Nanobody variants against a PTS EIIA type-4 domain-containing protein

Our target is a PTS EIIA type-4 domain-containing protein from unclassified Elusimicrobiota: MINIIVVTHGEFGAYLVEAAEGIVGRQDQGVRVIATSSRLSVPEISAKIARALRELATPDGTIVFTDMPGGTPNNLSFPLIKDMPRVEMVSGVNLCMLVSAFSYRARMPLESLVEKIVADGQKAIRDVRRMFLAAAGRC

Our starting nanobody, numbered sequentially along the chain, is: QLQLVESGGGLVQAGGSMRLSCAASGSISNLHMGWHRQAPGKQRELVAAIVLFRTNYDDSVKGRFTISRDNTKNTVYLQMNSLKVEDTAVYYCARRRYSDYGISYYWGQGTQVTVSS

Here is the predicted structure of the unmutated complex.
């Protein structure tokens, strides 16, 4: 089973995970959430990420989700994982990405799951008015 | 910090019904909430859980117990029907959340349910 770590500015990563559970079912194992906070120093946040990576290490792999490219979650996570071939990182986490991860993490290899997660996350981001007008124009 | 207060427990005859309530100090909308129980000498065990619109039940209570939530009152309910002596326990309301250590729980103080034959 592929394990999952979510690292976000503040606590909203925990709420995203919880919402995804409400859609696909409980995730009793292999999920960690780390919030950046003004109460925690950079070394403390890095230590929490490093511990989660060690404790969740698995031959099947681990995916680290972060909220935005160039943000603190991304900048602290990437140096820890850059030399770990069984750990991948996906930025810009949204609800659809976590739904896909929880649905398929037990039955896809790491590389295929990362591709699917990115594709599903991107499909969920639409200019809804433009998409609606394009469908009507083609009818 | 979210505070949870259970009520509605007491003594009931086997075959009877009882409704437990869990009042929360803040919004529980879309939160992973649950009821657990602990019989004397046993470990605390999950009875029912609710997150969004998904519910989950222990096999021993399926068809007899119903978890529900009223988000306007910040209250979680456990409707218990067809009660058995084996249902005798302290019932705890729980808030389940994720942390850097995995799953953690915030517990209420508990309410006693006693089912007599």
């Amino acid at each position: 089973m592929i394990n999952i770590i979510v690292v976000t500015h503040g606590e909203f990563g925990a709420y995203l995970v919880e919402a995804a559970e409400g859609i696909v079912g409980r995730q009793d194992q292999g999920v960690r959430v780390i919030a950046t906070s003004s109460r925690l120093s950079v070394p403390e946040i890095s230590a929490k990420i490093a511990r989660a990576l060690r404790e969740l290490a698995t031959p099947d792999g681990t995916i680290v989700f972060t909220d935005m490219p160039g943000g603190t979650p991304n900048n602290l996570s990437f140096p820890l994982i850059k030399d770990m071939p069984r750990v991948e990182m996906v930025s810009g986490v949204n609800l659809c990405m976590l739904v896909s991860a929880f649905s398929y993490r037990a039955r896809m290899p790491l590389e295929s799951l990362v591709e699917k997660i990115v594709a599903d996350g991107q499909k969920a981001i639409r200019d809804v008015r433009r998409m609606f007008l394009a469908a009507a124009g083609r009818c | 910090q979210l505070q949870l207060v259970e009520s509605g427990g007491g003594l009931v005859q086997a075959g009877g019904s009882m409704r437990l309530s869990c009042a929360a100090s803040g919004s529980i909308s879309n939160l992973h909430m649950g009821w657990h129980r602990q019989a004397p000498g046993k470990q605390r065990e999950l009875v029912a859980a609710i997150v969004l619109f998904r519910t989950n039940y222990d096999d021993s209570v399926k068809g007899r117990f119903t978890i529900s939530r009223d988000n306007t009152k910040n209250t979680v309910y456990l409707q218990m029907n067809s009660l058995k002596v084996e249902d005798t326990a302290v019932y705890y309301c729980a808030r389940r959340r994720y942390s850097d250590y995995g799953i953690s729980y915030y517990w209420g103080q508990g309410t006693q349910v006693t089912v007599s034959s």

Every structure and binding outcome here is computed rather than measured.

1. Should Y98H be adopted, the prediction is that the target will be held more tightly than by the starting design. In the binder's CDR3, Tyr98 rests against the target's Val17, Glu21, Val31 and Val33, and hydrogen-bonds to Glu21 and the Gln27 backbone. In this model histidine keeps only the valine contacts, which suggests that a smaller ring fits that hydrophobic patch better. This variant becomes the reference, our best design so far.

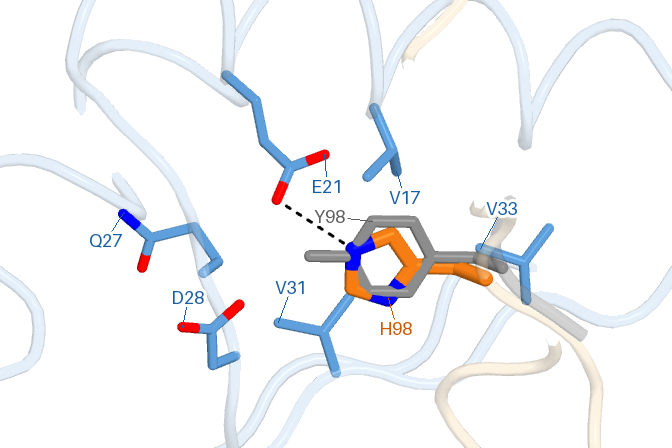
Y98H, with the old side chain in gray, the new one in orange, and target residues including Val17, Glu21, Val31 and Val33 in blue. Throughout, dashed lines are the polar contacts of just the one model drawn; the description keeps to bonds found in a majority of the models.

2. The S99T form of the binder is predicted to grip the target about as tightly as the reference. Ser99 in CDR3 pairs backbone to backbone with Val33, on a target strand, and threonine does likewise. That hydrogen bond uses no side-chain atoms, which probably explains why an extra methyl matters little. We keep serine.

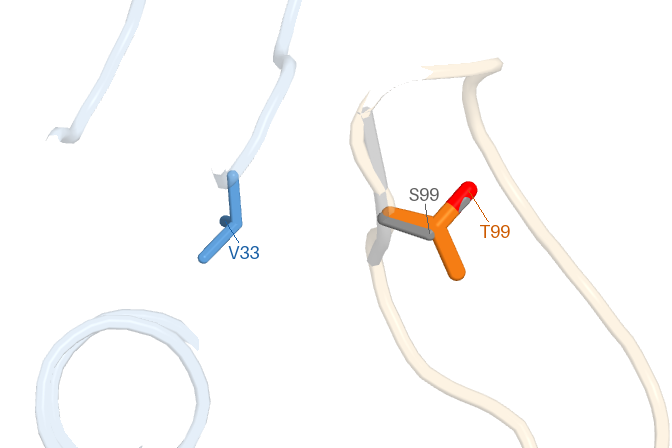
S99T beside the target's Val33.

3. Swap in Y101E and the modelled binder ends up binding much like the reference. Tyr101 in CDR3 lies against the target's helical Arg51 and hydrogen-bonds to it. Glutamate forms a salt bridge there instead, but the binder's Asp100 loses its own bridge to that arginine, so the changes may cancel. Tyrosine stays.

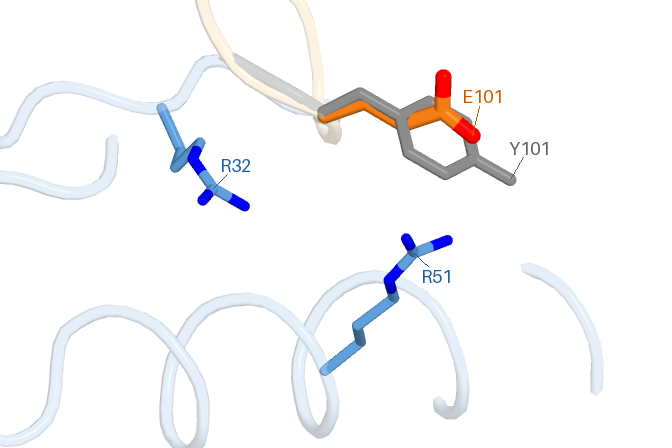
Y101E with the target's Arg32 and Arg51.

4. For the D100M variant, the predicted strength of binding shrinks. Asp100 in CDR3 forms salt bridges with the target's Lys48 and Arg51. Methionine retains the backbone hydrogen bonds to target Arg32 and Val33 and still touches Lys48, but loses both bridges, a backbone bond to Arg51 and contact with Ile34. A long nonpolar side chain seems poorly suited to these basic neighbours, and we keep aspartate.

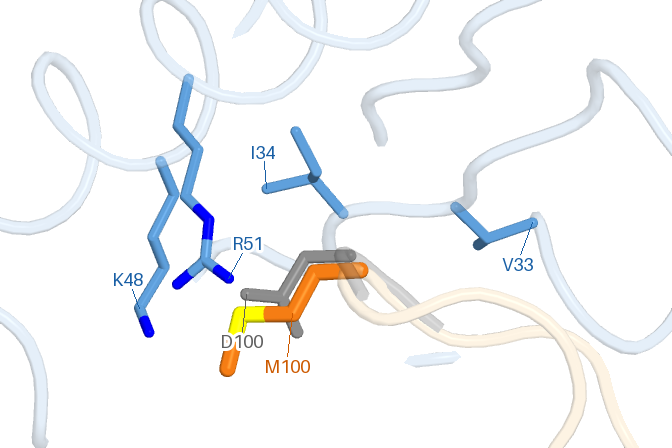
D100M among the target's Val33, Ile34, Lys48 and Arg51.

5. Versus the reference, the Y101G variant is expected to be about an equally good binder. Glycine gives up the tyrosine's contacts with target Arg51 and only grazes Arg32. Next door, the binder's Asp100 loses its Arg51 bridge and its contact with target Ile34. Apparently, holding Arg51 contributes little. The reference is unchanged.

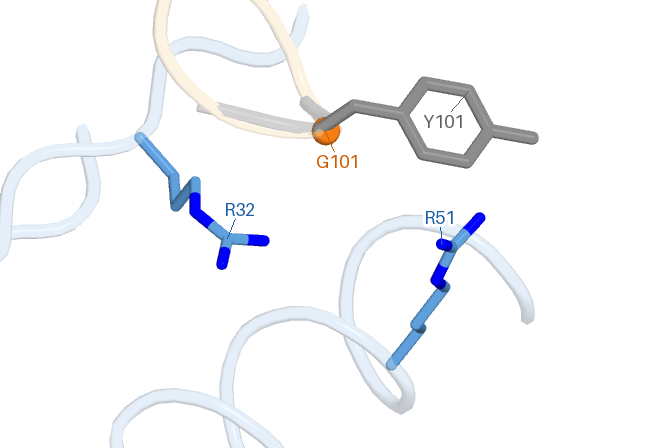
Y101G near the target's Arg32 and Arg51.

6. Binding after H32S is computed to be stronger. His32 in CDR1 hydrogen-bonds through its backbone to Glu18, on a target helix, and leans against both Glu18 and the target's loop residue Arg26. Serine preserves the Glu18 contacts and leaves Arg26 alone. Meanwhile, the binder's Arg96 loses a bond to the target's Gln27 backbone and now sits near the like-charged Arg26. The contacts show no obvious gain, though a smaller residue may relieve crowding. We carry Ser32 forward.

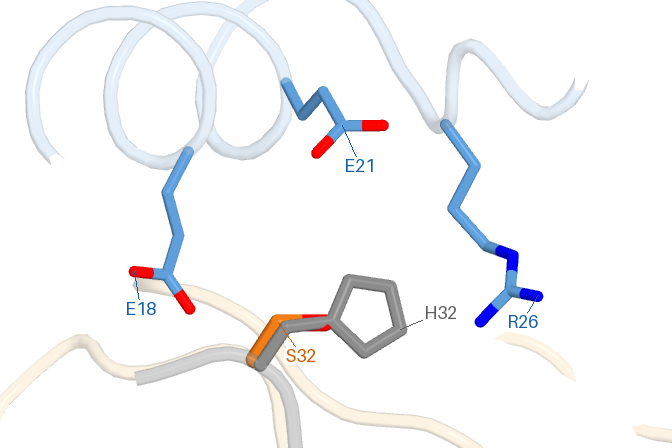
H32S with the target's Glu18, Glu21 and Arg26.

7. Should A49D be adopted, the target is predicted to be held about equally tightly. Ala49 in CDR2 scarcely reaches target Arg26, whereas aspartate settles against it and forms a salt bridge. The binder's Asn56, however, loses contact with that arginine. This loss, or the cost of stripping water from the charges, may offset the bridge. Alanine remains.

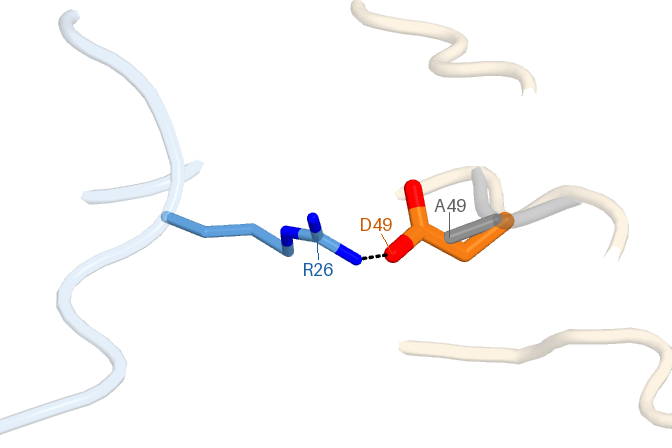
A49D next to the target's Arg26.

8. The R96M form of the binder is predicted to grip the target far less tightly. Arg96 in CDR3 bridges two target acids, Glu21 on the helix and Asp28 in the following loop. Neutral methionine can form neither salt bridge, which is a likely cause. The variant cannot be placed reliably on the target, though, so its contacts are unknown. We retain arginine.

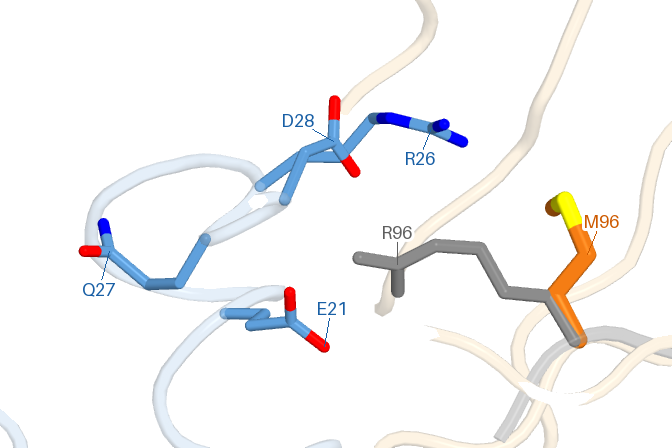
R96M laid onto the reference's pose, with the target's Glu21, Arg26, Gln27 and Asp28.

9. Swap in L31Y and the nanobody ends up a far weaker binder in the prediction. Leu31 in CDR1 sits against target Tyr15. Tyrosine keeps that contact and even adds a hydrogen bond. But target Glu18 loses its salt bridge with the binder's Arg95 and its packing with Ser32, and binder Asn56 parts from target Arg26. The bulkier ring plausibly displaces its neighbours, costing more than it gains. Leucine stays.

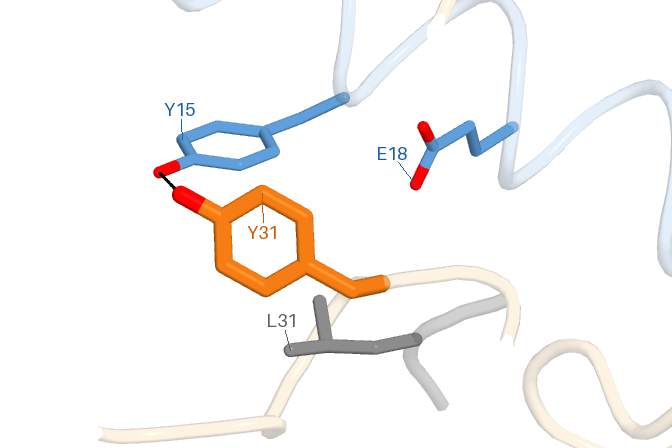
L31Y beside the target's Tyr15 and Glu18.

10. For the R54Q variant, the computed strength of binding persists at about the same level. Arg54 in CDR2 lies across the target's Gly22, Val24 and Gly25, where the helix ends. Glutamine still covers both glycines and trades the Val24 contact for a hydrogen bond to the target's Ile23 backbone. The positive charge looks dispensable, but with no clear gain the reference stands.

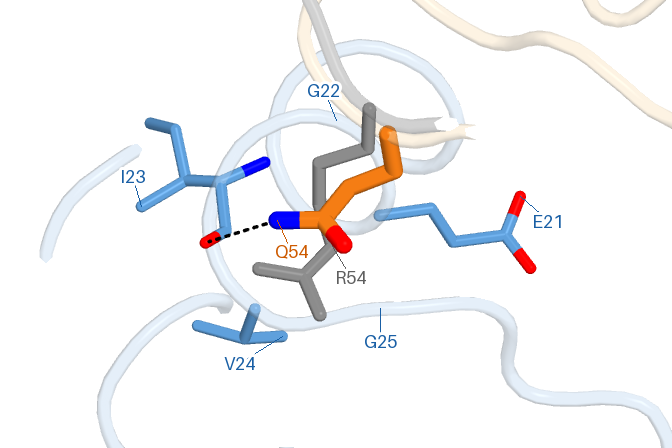
R54Q along the target's stretch from Glu21 to Gly25.

11. Versus the reference, the R54S variant is probably an equally good binder, as modelled. Of the arginine's three target partners, serine reaches only Gly22. Elsewhere, the binder's His98 gains contacts with target Glu21, and a hydrogen bond to the target's Gln27 backbone passes from His98 to Arg96. Either these shifts compensate or position 54 simply contributes little. We keep Arg54.

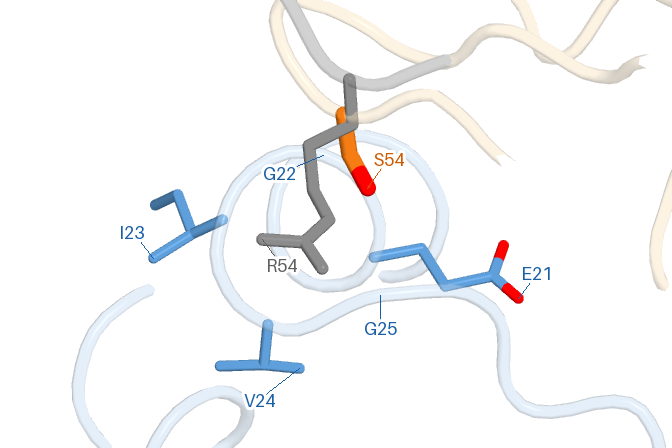
R54S with target residues Glu21 through Gly25.

12. Binding after L52Y is predicted to be stronger. In the reference, Leu52 of CDR2 touches only the target's Gly22. Tyrosine instead lies against Glu18 and Ala19, about one helical turn earlier, while binder Asn56 loses contact with target Arg26. A broad, flat ring may cover this face of the helix better than a branched side chain does. Tyr52 joins the reference.

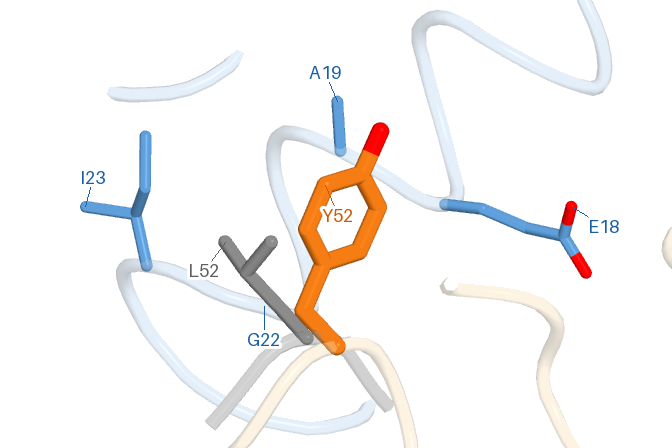
L52Y with the target's Glu18, Ala19, Gly22 and Ile23.

13. Should H98Y be adopted, the target is expected to be held more weakly. This swap restores the starting residue. Here His98 touches the target's Val17, Val31 and Val33 and also hydrogen-bonds to the Gln27 backbone. Tyrosine does all that and adds packing and a hydrogen bond with target Glu21, so contacts alone don't explain the result. Perhaps the larger ring fits less comfortably. We keep histidine, now favored in two backgrounds.

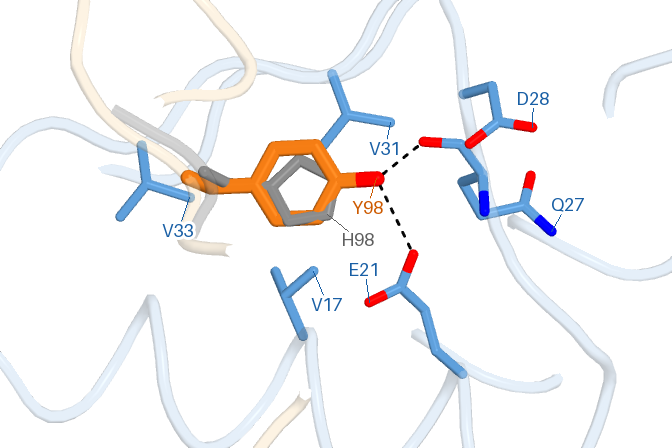
H98Y among target residues including Val17, Glu21, Gln27, Val31 and Val33.

14. The R96Y form of the binder grips the target far less tightly, according to the prediction. Arg96 rests against target Arg26 while bridging Glu21 and Asp28. Tyrosine offers bulk and a hydroxyl but no positive charge, and, as with methionine, no trustworthy model of the complex emerges. Together, the two swaps suggest that these acids need a cationic partner. Arginine stays.

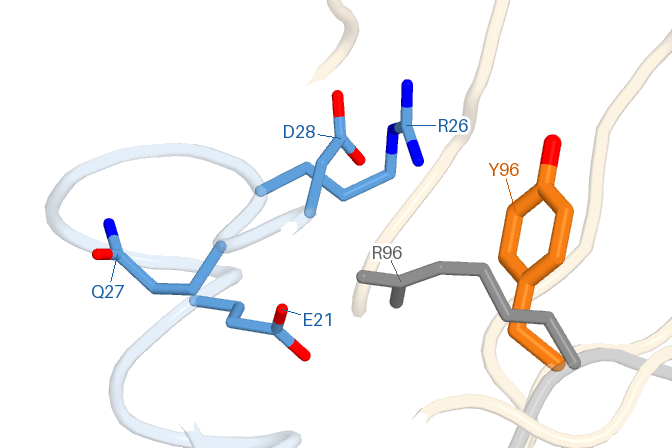
R96Y superimposed on the reference's pose, with the target's Glu21, Arg26, Gln27 and Asp28.

15. Swap in D100S and the binder ends up with about the same predicted affinity as the reference. Serine loses the salt bridges to target Lys48 and Arg51, but keeps the backbone bonds to Arg32 and Val33, hydrogen-bonds to Lys48 and touches Ile34. Set beside methionine, it suggests that a short polar partner for Lys48 is enough, even without a charge. We stay with aspartate.

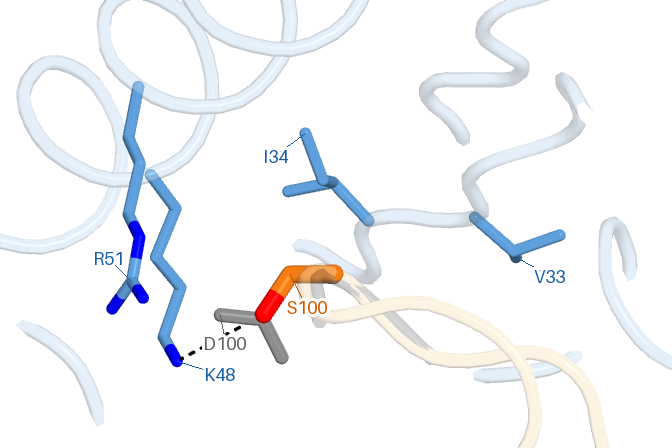
D100S among the target's Val33, Ile34, Lys48 and Arg51.

The best design overall carries H32S/L52Y/Y98H, has a confidently modelled interface, and is predicted to bind far better than the start: QLQLVESGGGLVQAGGSMRLSCAASGSISNLSMGWHRQAPGKQRELVAAIVYFRTNYDDSVKGRFTISRDNTKNTVYLQMNSLKVEDTAVYYCARRRHSDYGISYYWGQGTQVTVSS

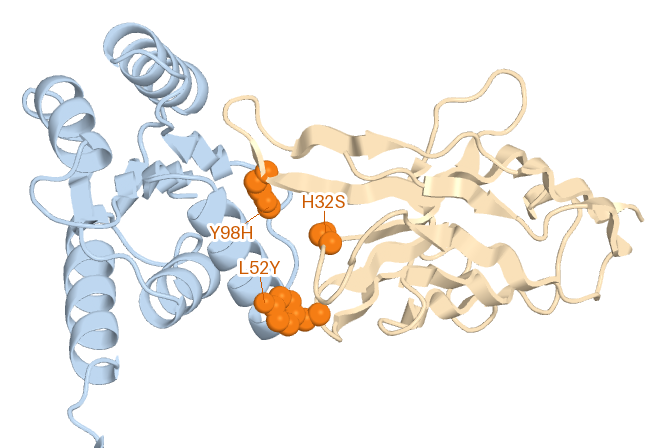
The final complex, with the target in pale blue, the binder in pale orange, and the side chains changed by H32S/L52Y/Y98H as orange spheres.

So what does this target want from a binder? The predictions favor an interface carried largely by CDR3. Arg96 bridges the target's Glu21 and Asp28, and histidine suits position 98, against the target's valines, better than tyrosine. The backbones of binder residues 99 and 100 pair with target Val33, with a short polar side chain at 100 facing Lys48. The binder's Arg95 and Arg97 bridge target Glu18 and Glu11, though neither is varied here.

Along the target helix bearing Glu18, the predictions favor leucine at binder position 31, a small serine at 32 and an aromatic tyrosine at 52. Positions 49, 54, 99 and 101 tolerate the swaps tried, without clear benefit. The changes to avoid are removing the charge at 96, placing tyrosine at 31 or 98, and putting a long nonpolar residue at 100. In these models, an added hydrogen bond or salt bridge is no guarantee of tighter binding, so always check what the neighbouring residues give up.